Fitting a nanobody to a protein from a freshwater metagenome

How can a binder cover a patch of leucines, valines and alanines without stranding the lysines, arginines and glutamines around it? Burying nonpolar surface is favorable, but polar groups that give up water need new partners. That is the problem at this largely helical site on an unannotated protein from a freshwater metagenome. All structures and binding changes here are a computer model's predictions, not measurements.

Target sequence: MATVRLRRGAQEDVAKADGSQLSAIANGLKKLQVSPDLRGEALGDNLAGYRKLVLGCRKLRIVYKYDPLEDLVIVIAIGRRRDEEVYKLALSRISDDSADSLGDI

Starting nanobody: DVQLQASGGGSVQAGGSLRLSCVASQNITDDDIMGWYRQVPGSQRERVALIFQQYTIYAGSVEGRFTISRDNAKNSIYLQMNNLKPEDSAVYYCRAEGDNSYWGQGTQVTVSS

The two are predicted to dock like this:
């Protein structure tokens, strides 16, 4: 099974979730432990190399990256699709990571 | 279906400590998201703490004073509550998050000044 780790921003996204959202997130994180490279959909453009998993509530997405060498899923953002919210969060967070290669985990 | 049983509540003076326990009826693993919630009469339940894998998350009002932990061998989670304040008085509940998550029985915590 793949290891699933949340970056600090994603941990904060979990902390903000209401009860129904948290239930969907919990199930989504469990799904990402199995064949994470086959789950969800690949993202393009500025998020190339990342994937999204649509959660059971359909309004939430998990944006993640899978490292097959480490069998590791890194969750960057959890949020709503509305107004591209989750993708904007993910993009801002990977930009920060690129500027500060040591600061996140 | 996971059934949860919370215990360890009681009365304590402000500044005191209590440790709550929650035993699950089925095996729990690091992959389960488990949490403690509390409710004051007339209000909605509020999340106090979550634990999943190596991560813990706390409500700001309890951070630094409360510690959630898990013992998978005993199918249990715990809430260590230190430096208790009267505003911590509530019924405390534990919960396993997921498709069939259920509330456990609550345990009363009363903190007197």
């Amino acid at each position: 099974m793949a290891t699933v780790r949340l970056r600090r921003g994603a941990q904060e996204d979990v902390a903000k979730a209401d009860g129904s959202q948290l239930s969907a997130i919990a199930n989504g994180l469990k799904k990402l432990q199995v064949s994470p490279d086959l789950r969800g959909e690949a993202l393009g453009d500025n998020l190339a190399g990342y994937r999204k998993l649509v959660l059971g509530c359909r309004k939430l997405r998990i944006v993640y990256k899978y490292d097959p060498l480490e069998d590791l899923v890194i969750v960057i953002a959890i949020g709503r699709r509305r107004d591209e919210e989750v993708y904007k969060l993910a993009l801002s967070r990977i930009s920060d990571d690129s500027a500060d290669s040591l600061g996140d985990i | 279906d996971v059934q949860l049983q919370a215990s360890g509540g009681g009365s304590v003076q402000a500044g005191g400590s209590l440790r709550l326990s929650c035993v699950a009826s089925q095996n729990i693993t690091d992959d389960d998201i488990m949490g403690w919630y509390r409710q004051v009469p007339g209000s909605q339940r509020e999340r106090v703490a979550l634990i999943f894998q190596q991560y813990t998350i706390y409500a700001g009002s309890v951070e630094g004073r409360f510690t959630i932990s898990r013992d998978n061998a005993k199918n249990s989670i715990y809430l260590q509550m230190n430096n208790l304040k009267p505003e911590d008085s509530a019924v405390y509940y534990c919960r396993a998050e997921g498709d069939n998550s259920y509330w456990g029985q609550g345990t009363q915590v009363t903190v007197s000044s």

Numbering runs sequentially along each chain, without an antibody scheme. Each variant alters the nanobody, usually in its binding loops (CDR1, CDR2 and CDR3), and is compared with the baseline, the best design so far.

Q: What happens on changing isoleucine 57 to lysine in CDR2?

A: Predicted binding is greatly reduced. Ile57 rests against the target's Val14 and Ala15, whereas the variant cannot be placed reliably. A charge probably suits this nonpolar spot poorly.

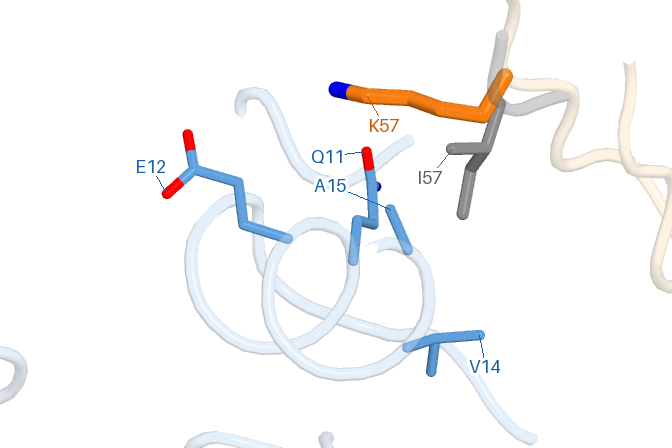
Isoleucine 57 to lysine near target Gln11, Glu12, Val14 and Ala15, with the old side chain gray, the new one orange and target residues blue. In every panel, a dashed line is a polar contact in that particular model; the discussion ignores those that don't recur across predictions.

Q: How does aspartate 32 to tryptophan, in CDR1, fare?

A: The predicted effect is strongly negative. Asp32 forms a salt bridge with the target's Lys30, and with tryptophan no dependable pose emerges. The large ring may not fit where a short polar group sits.

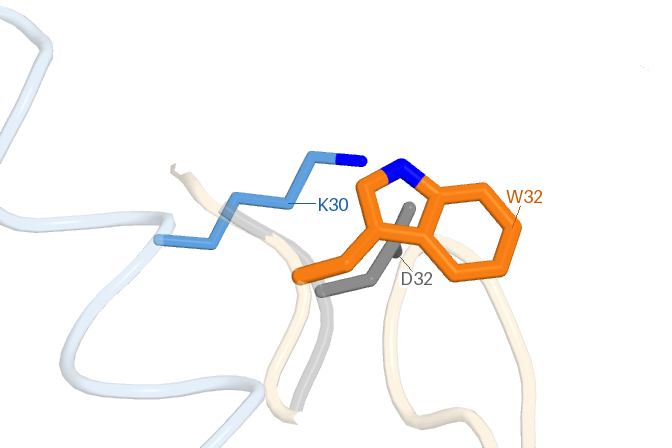
Aspartate 32 to tryptophan beside target Lys30.

Q: What about glycine 98 to methionine in CDR3?

A: Predicted binding is reduced. The backbone of Gly98 hydrogen bonds to the target's Ser23, while Met98 only grazes target Asn27 and Lys30. The binder's Asp99 also loses its hydrogen bond to Asn27, although its Arg95 and Glu97 gain contacts. Adding a side chain may disturb the loop's close approach.

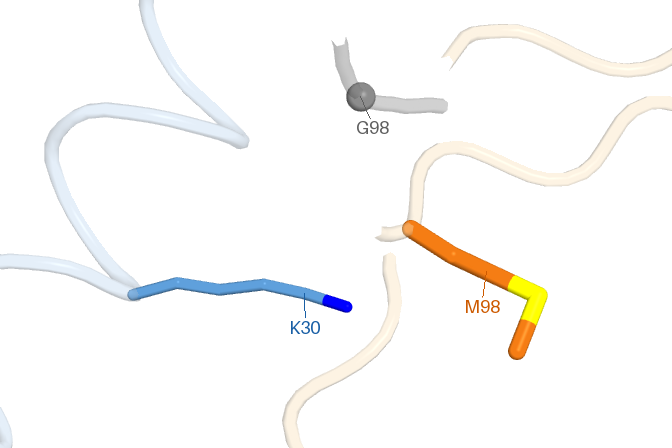
Glycine 98 to methionine near target Lys30, with the old binder laid onto the new pose.

Q: What follows from phenylalanine 52 to aspartate in CDR2, together with glycine 98 to arginine?

A: The predicted effect is large and negative. The baseline has Phe52 against the target's Leu6 and Gly98 bonded to target Ser23; the variant has no trustworthy pose. Either a charge facing leucine or bulk in place of glycine could be responsible.

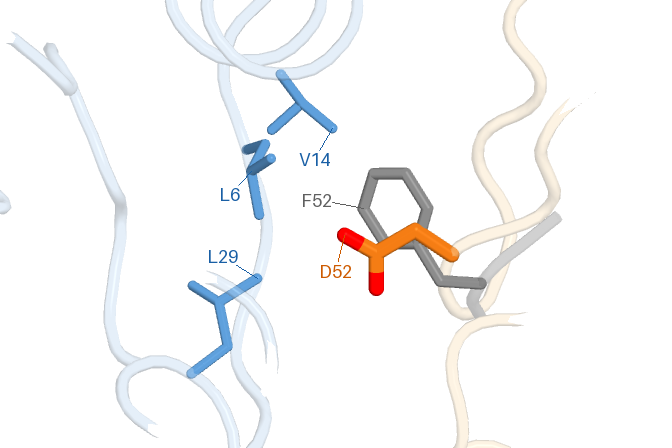
Phenylalanine 52 to aspartate near target Leu6, Val14 and Leu29, with the variant laid onto the earlier pose.

Q: Suppose CDR2 takes glutamine 53 to asparagine and isoleucine 57 to valine?

A: Predicted binding is essentially unchanged, so the baseline stays. Val57 covers the target's Val14 and Ala15 as isoleucine does, and Asn53 gives up only a faint touch on target Val4. The pose shifts, and the salt bridge to target Lys30 passes from the binder's Asp32 to its Asp31. These exchanges seem to balance.

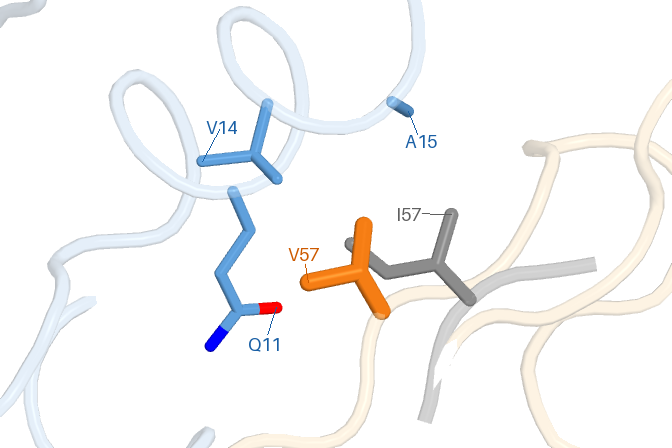
Isoleucine 57 to valine beside target Gln11, Val14 and Ala15.

Q: How does the design respond to tyrosine 55 to glutamate in CDR2, with aspartate 99 to leucine in CDR3?

A: The predicted effect is negative. Tyr55 lies against the target's Arg5, Leu6 and Gln11 and hydrogen bonds to the Leu6 backbone. Glu55 keeps most of this, adding a salt bridge to Arg5 and a hydrogen bond to Gln11. Leu99, like Asp99, still bonds to target Asn27, now through its backbone. The contacts do not explain the decline, though exposed polar pairs often repay little of the cost of shedding water.

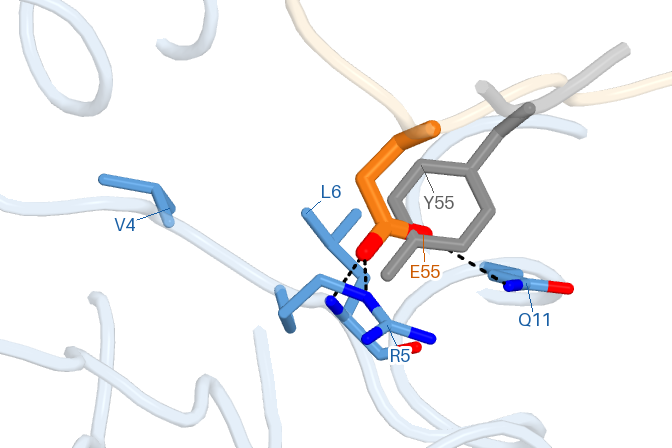
Tyrosine 55 to glutamate among target Val4, Arg5, Leu6 and Gln11.

Q: What comes of combining aspartate 32 to asparagine, glutamine 54 to glycine in CDR2, and isoleucine 57 to phenylalanine?

A: Predicted binding is reduced. In the baseline, Asp32 pairs with target Lys30, Gln54 brushes target Arg5, and Ile57 covers target Val14 and Ala15. The variant's placement is uncertain, so lost charge, a looser backbone and a bulkier ring all remain possible causes.

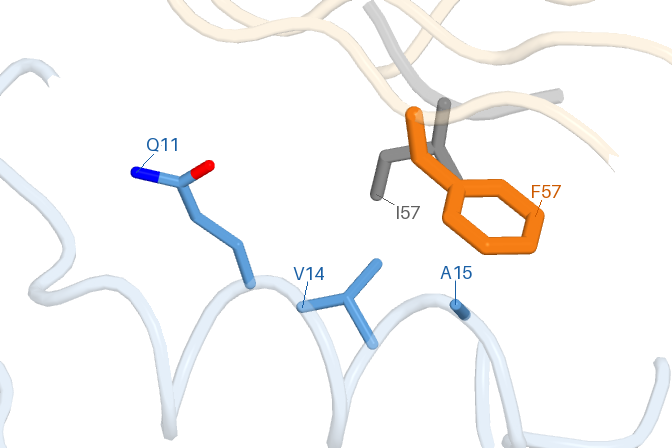
Isoleucine 57 to phenylalanine near target Gln11, Val14 and Ala15.

Q: What about isoleucine 33 to tryptophan in CDR1, isoleucine 57 to methionine and aspartate 99 to glutamine?

A: Predicted binding is improved, and all three substitutions enter the baseline. Ile33 touches the target's Ala26, whereas Trp33 reaches target Val14 and Leu22 and hydrogen bonds to the Leu22 backbone. Tryptophan offers both a broad nonpolar face and a ring NH, a plausible advantage here, though the credit cannot be divided. Met57 lies on target Gln11 and Val14, and Gln99 has no lasting contact. As the pose shifts, the binder's Asp31 takes over target Lys30 and its Asp32 bonds to target Ser23.

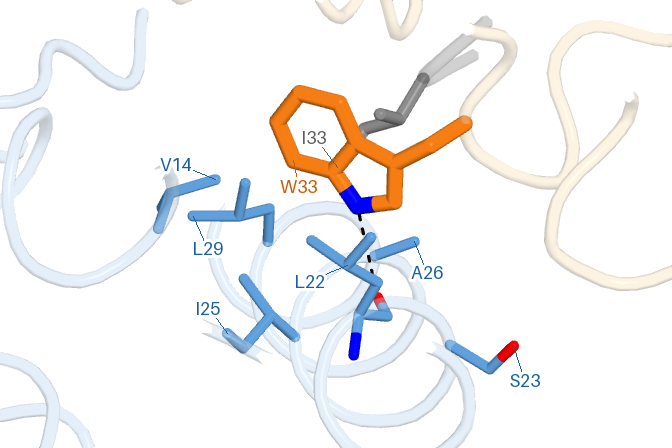
Isoleucine 33 to tryptophan among target Val14, Leu22, Ser23, Ile25, Ala26 and Leu29.

Q: On this baseline, what does glutamine 53 to leucine do?

A: The predicted effect is sharply negative. Gln53 now hydrogen bonds to the target's Gln33, which a leucine side chain cannot do, and the variant finds no convincing pose. Whether that one bond accounts for so large a drop is unclear.

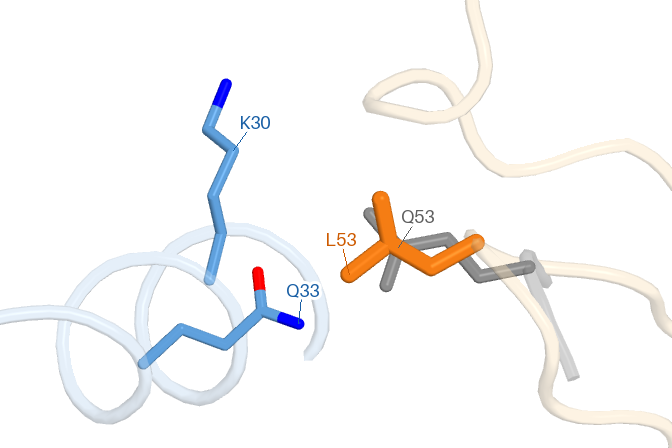
Glutamine 53 to leucine near target Lys30 and Gln33.

Q: And phenylalanine 52 to leucine?

A: Predicted binding is reduced. In the current pose Phe52 spans the target's Ala26, Leu29 and Lys30, but Leu52 reaches only Ala26. The binder's Asp31 also loses its backbone hydrogen bond to Lys30, and its Asp32 leaves target Ser23. Being nonpolar is apparently not enough; the ring's breadth seems to matter.

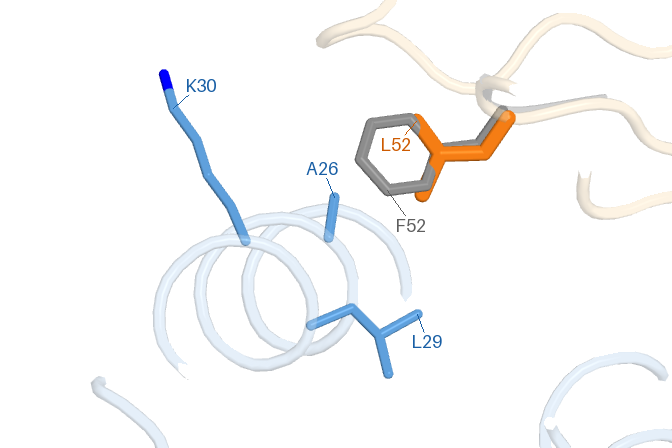
Phenylalanine 52 to leucine beside target Ala26, Leu29 and Lys30.

Q: What results from tyrosine 55 to tryptophan and threonine 56 to aspartate in CDR2, plus glutamate 97 to lysine in CDR3?

A: The predicted effect is negative. Tyr55 nestles among the target's Val4, Leu6, Leu29 and Ile105. Trp55 keeps the hydrogen bond to the Val4 backbone but packs only against Leu29. Lys97 merely skims target Leu22, on which Glu97 rests, and position 56 makes no stable contact either way. The pose shifts, gaining a salt bridge from binder Arg47 to target Glu12 but losing CDR1 bonds to target Lys30 and Ser23. Poorer packing may outweigh the gains.

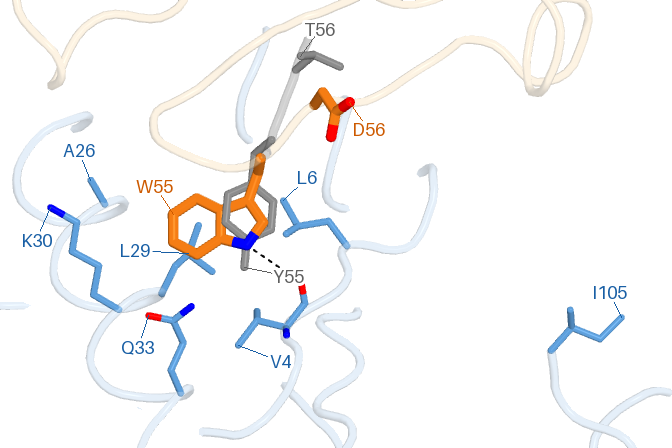
Tyrosine 55 to tryptophan and threonine 56 to aspartate, with target Val4, Leu6, Ala26, Leu29, Lys30, Gln33 and Ile105.

Q: How about methionine 57 to valine, with serine 101 to asparagine in CDR3?

A: The predicted effect is positive, and both are carried forward. Val57 keeps methionine's contacts with the target's Gln11 and Val14 and adds Ala15, while neither residue at 101 holds on to the target. A compact, branched side chain may fit more snugly, although the pair is not separated. The gain comes despite binder Asp31 losing its bonds to target Lys30, and binder Phe52 leaving target Leu29.

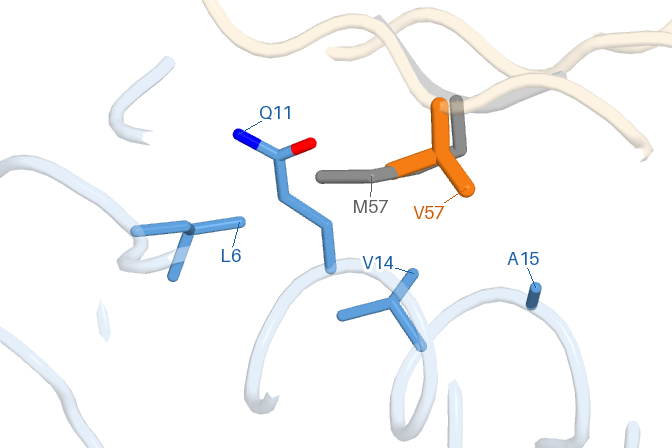
Methionine 57 to valine near target Leu6, Gln11, Val14 and Ala15.

Q: What does glutamine 53 to serine change?

A: Predicted binding stays about the same, and the baseline keeps glutamine. The shorter Ser53 loses the hydrogen bond to the target's Gln33 and makes no regular contact, suggesting that this bond is worth little here.

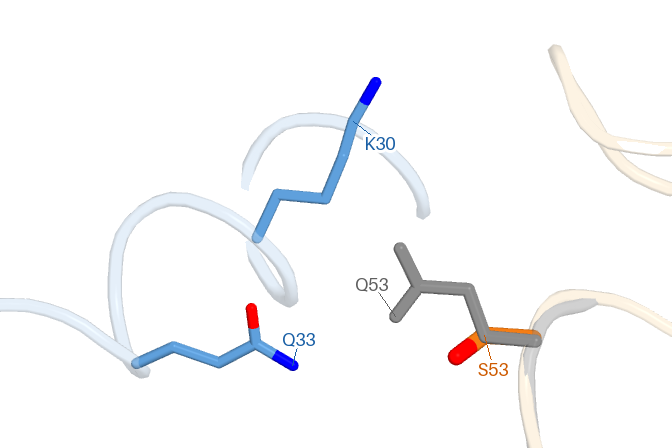
Glutamine 53 to serine near target Lys30 and Gln33.

Q: What if phenylalanine 52 to tyrosine, tyrosine 55 to arginine and threonine 56 to asparagine come together?

A: Predicted binding is much reduced. Phe52 packs against the target's Ala26 and Lys30, Tyr55 against target Val4, Leu6 and Leu29, and Thr56 has no firm partner. The variant yields no reliable pose. Bringing a hydroxyl and a charge into mostly nonpolar surroundings is a plausible cause.

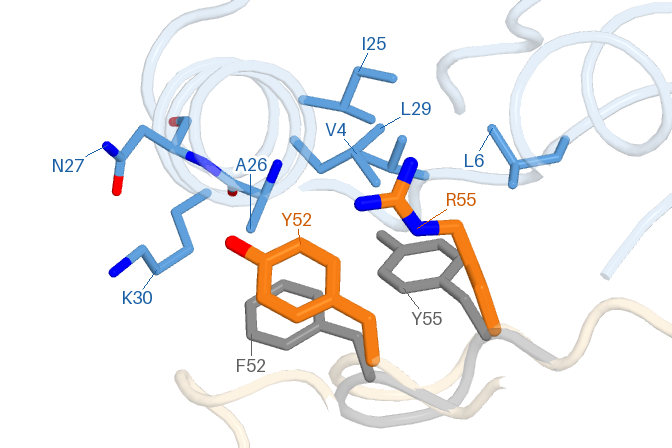
Tyrosine 55 to arginine and phenylalanine 52 to tyrosine, laid onto the earlier pose, with target Val4, Leu6, Ile25, Ala26, Asn27, Leu29 and Lys30.

Q: What is the effect of tryptophan 33 to isoleucine, with threonine 56 to isoleucine?

A: The predicted effect is strongly negative. Ile33 returns to the target's Ala26, giving up tryptophan's packing on target Val14 and Leu22 and its hydrogen bond. The pose shifts, and binder Asp32 loses target Ser23. Since position 56 stays out of steady contact, losing the tryptophan is the likelier cause.

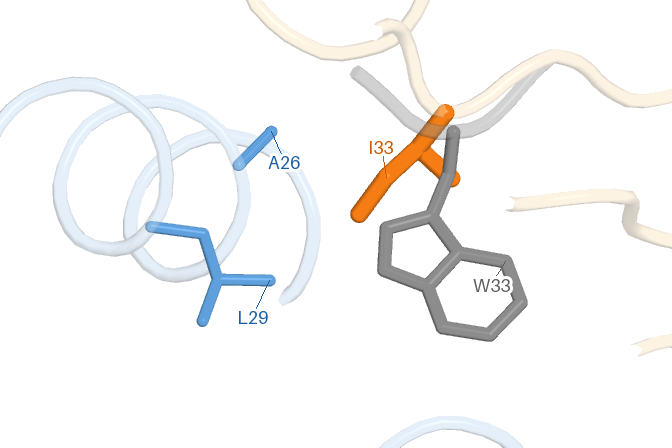
Tryptophan 33 to isoleucine near target Ala26 and Leu29, with the old binder laid onto the new pose.

Q: How does aspartate 32 to histidine turn out?

A: Predicted binding is greatly reduced. Asp32 sits against the target's Ser23 and hydrogen bonds to it, while His32 makes no persistent contact. Binder Gln53 also loses its bond to target Gln33. With the earlier tryptophan and asparagine variants, this suggests a preference for a short acidic side chain.

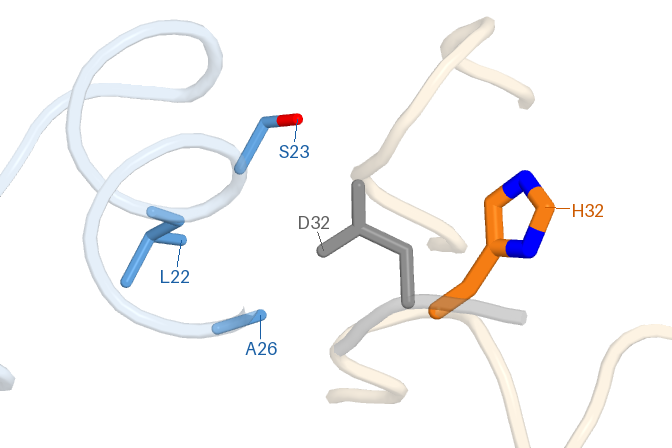
Aspartate 32 to histidine near target Leu22, Ser23 and Ala26.

Q: What does glutamine 53 to leucine do now that the baseline has Val57 and Asn101?

A: Predicted binding is improved, and Leu53 is kept. It gives up the hydrogen bond to the target's Gln33 and only brushes that residue and target Lys30, while the binder's Tyr55 regains contact with target Ile105. Leucine may help indirectly by settling the loop. The contacts do not explain why the same substitution fares so badly earlier, so its benefit appears to depend on the background and deserves caution.

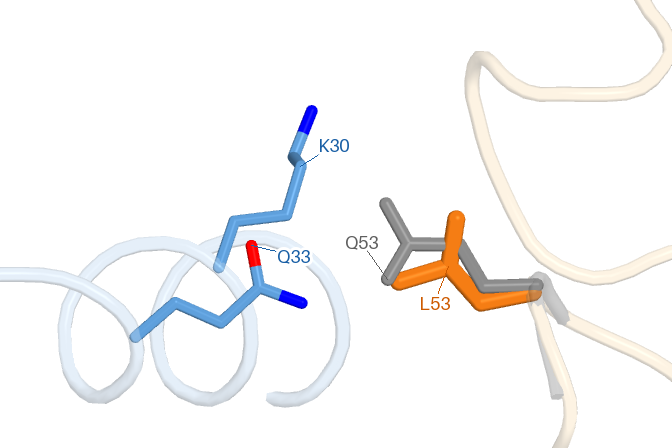
Glutamine 53 to leucine beside target Lys30 and Gln33.

This variant is the best overall, with a confidently modelled interface and predicted binding far better than at the start. It carries Trp33, Leu53, Val57, Gln99 and Asn101.

Final nanobody: DVQLQASGGGSVQAGGSLRLSCVASQNITDDDWMGWYRQVPGSQRERVALIFLQYTVYAGSVEGRFTISRDNAKNSIYLQMNNLKPEDSAVYYCRAEGQNNYWGQGTQVTVSS

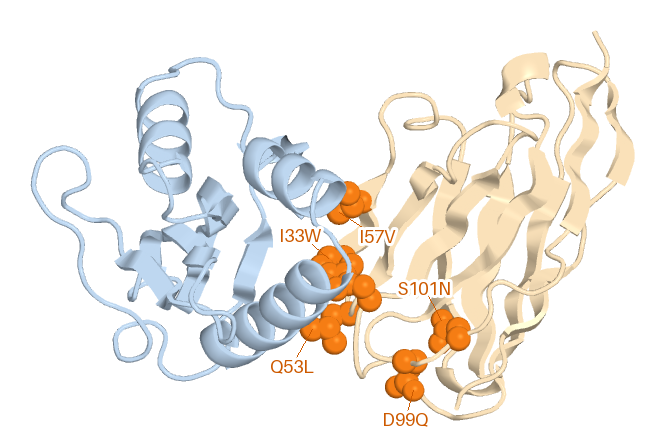
The final complex, with the target pale blue, the binder pale orange and side chains that differ from the start as orange spheres.

What, then, does this target want? The predictions favor well-fitted nonpolar packing at the core of the interface. On the binder, that means tryptophan at 33 for target Val14 and Leu22, phenylalanine at 52 for target Ala26 and Lys30, and tyrosine at 55 for target Val4, Leu6, Leu29 and Ile105. A modest aliphatic residue such as valine at 57 suits target Val14 and Ala15, while binder Leu50 and Glu97 help cover target Leu22.

The predictions also favor keeping aspartate at 32 for target Ser23, and glycine at 98. Other polar links in the final model are never tested by substitution: binder Arg47 to the backbone of target Ala15 and Ala17, and binder Glu63 to target Arg8. Leucine at 53 is favored only in the later background.

They argue against charge at 57, large rings at 32 and shrinking Phe52. Less directly, from combined substitutions, they also discourage charge at 52 or 55 and shrinking Trp33. An extra salt bridge is no guarantee of better predicted binding, especially when it costs nonpolar packing.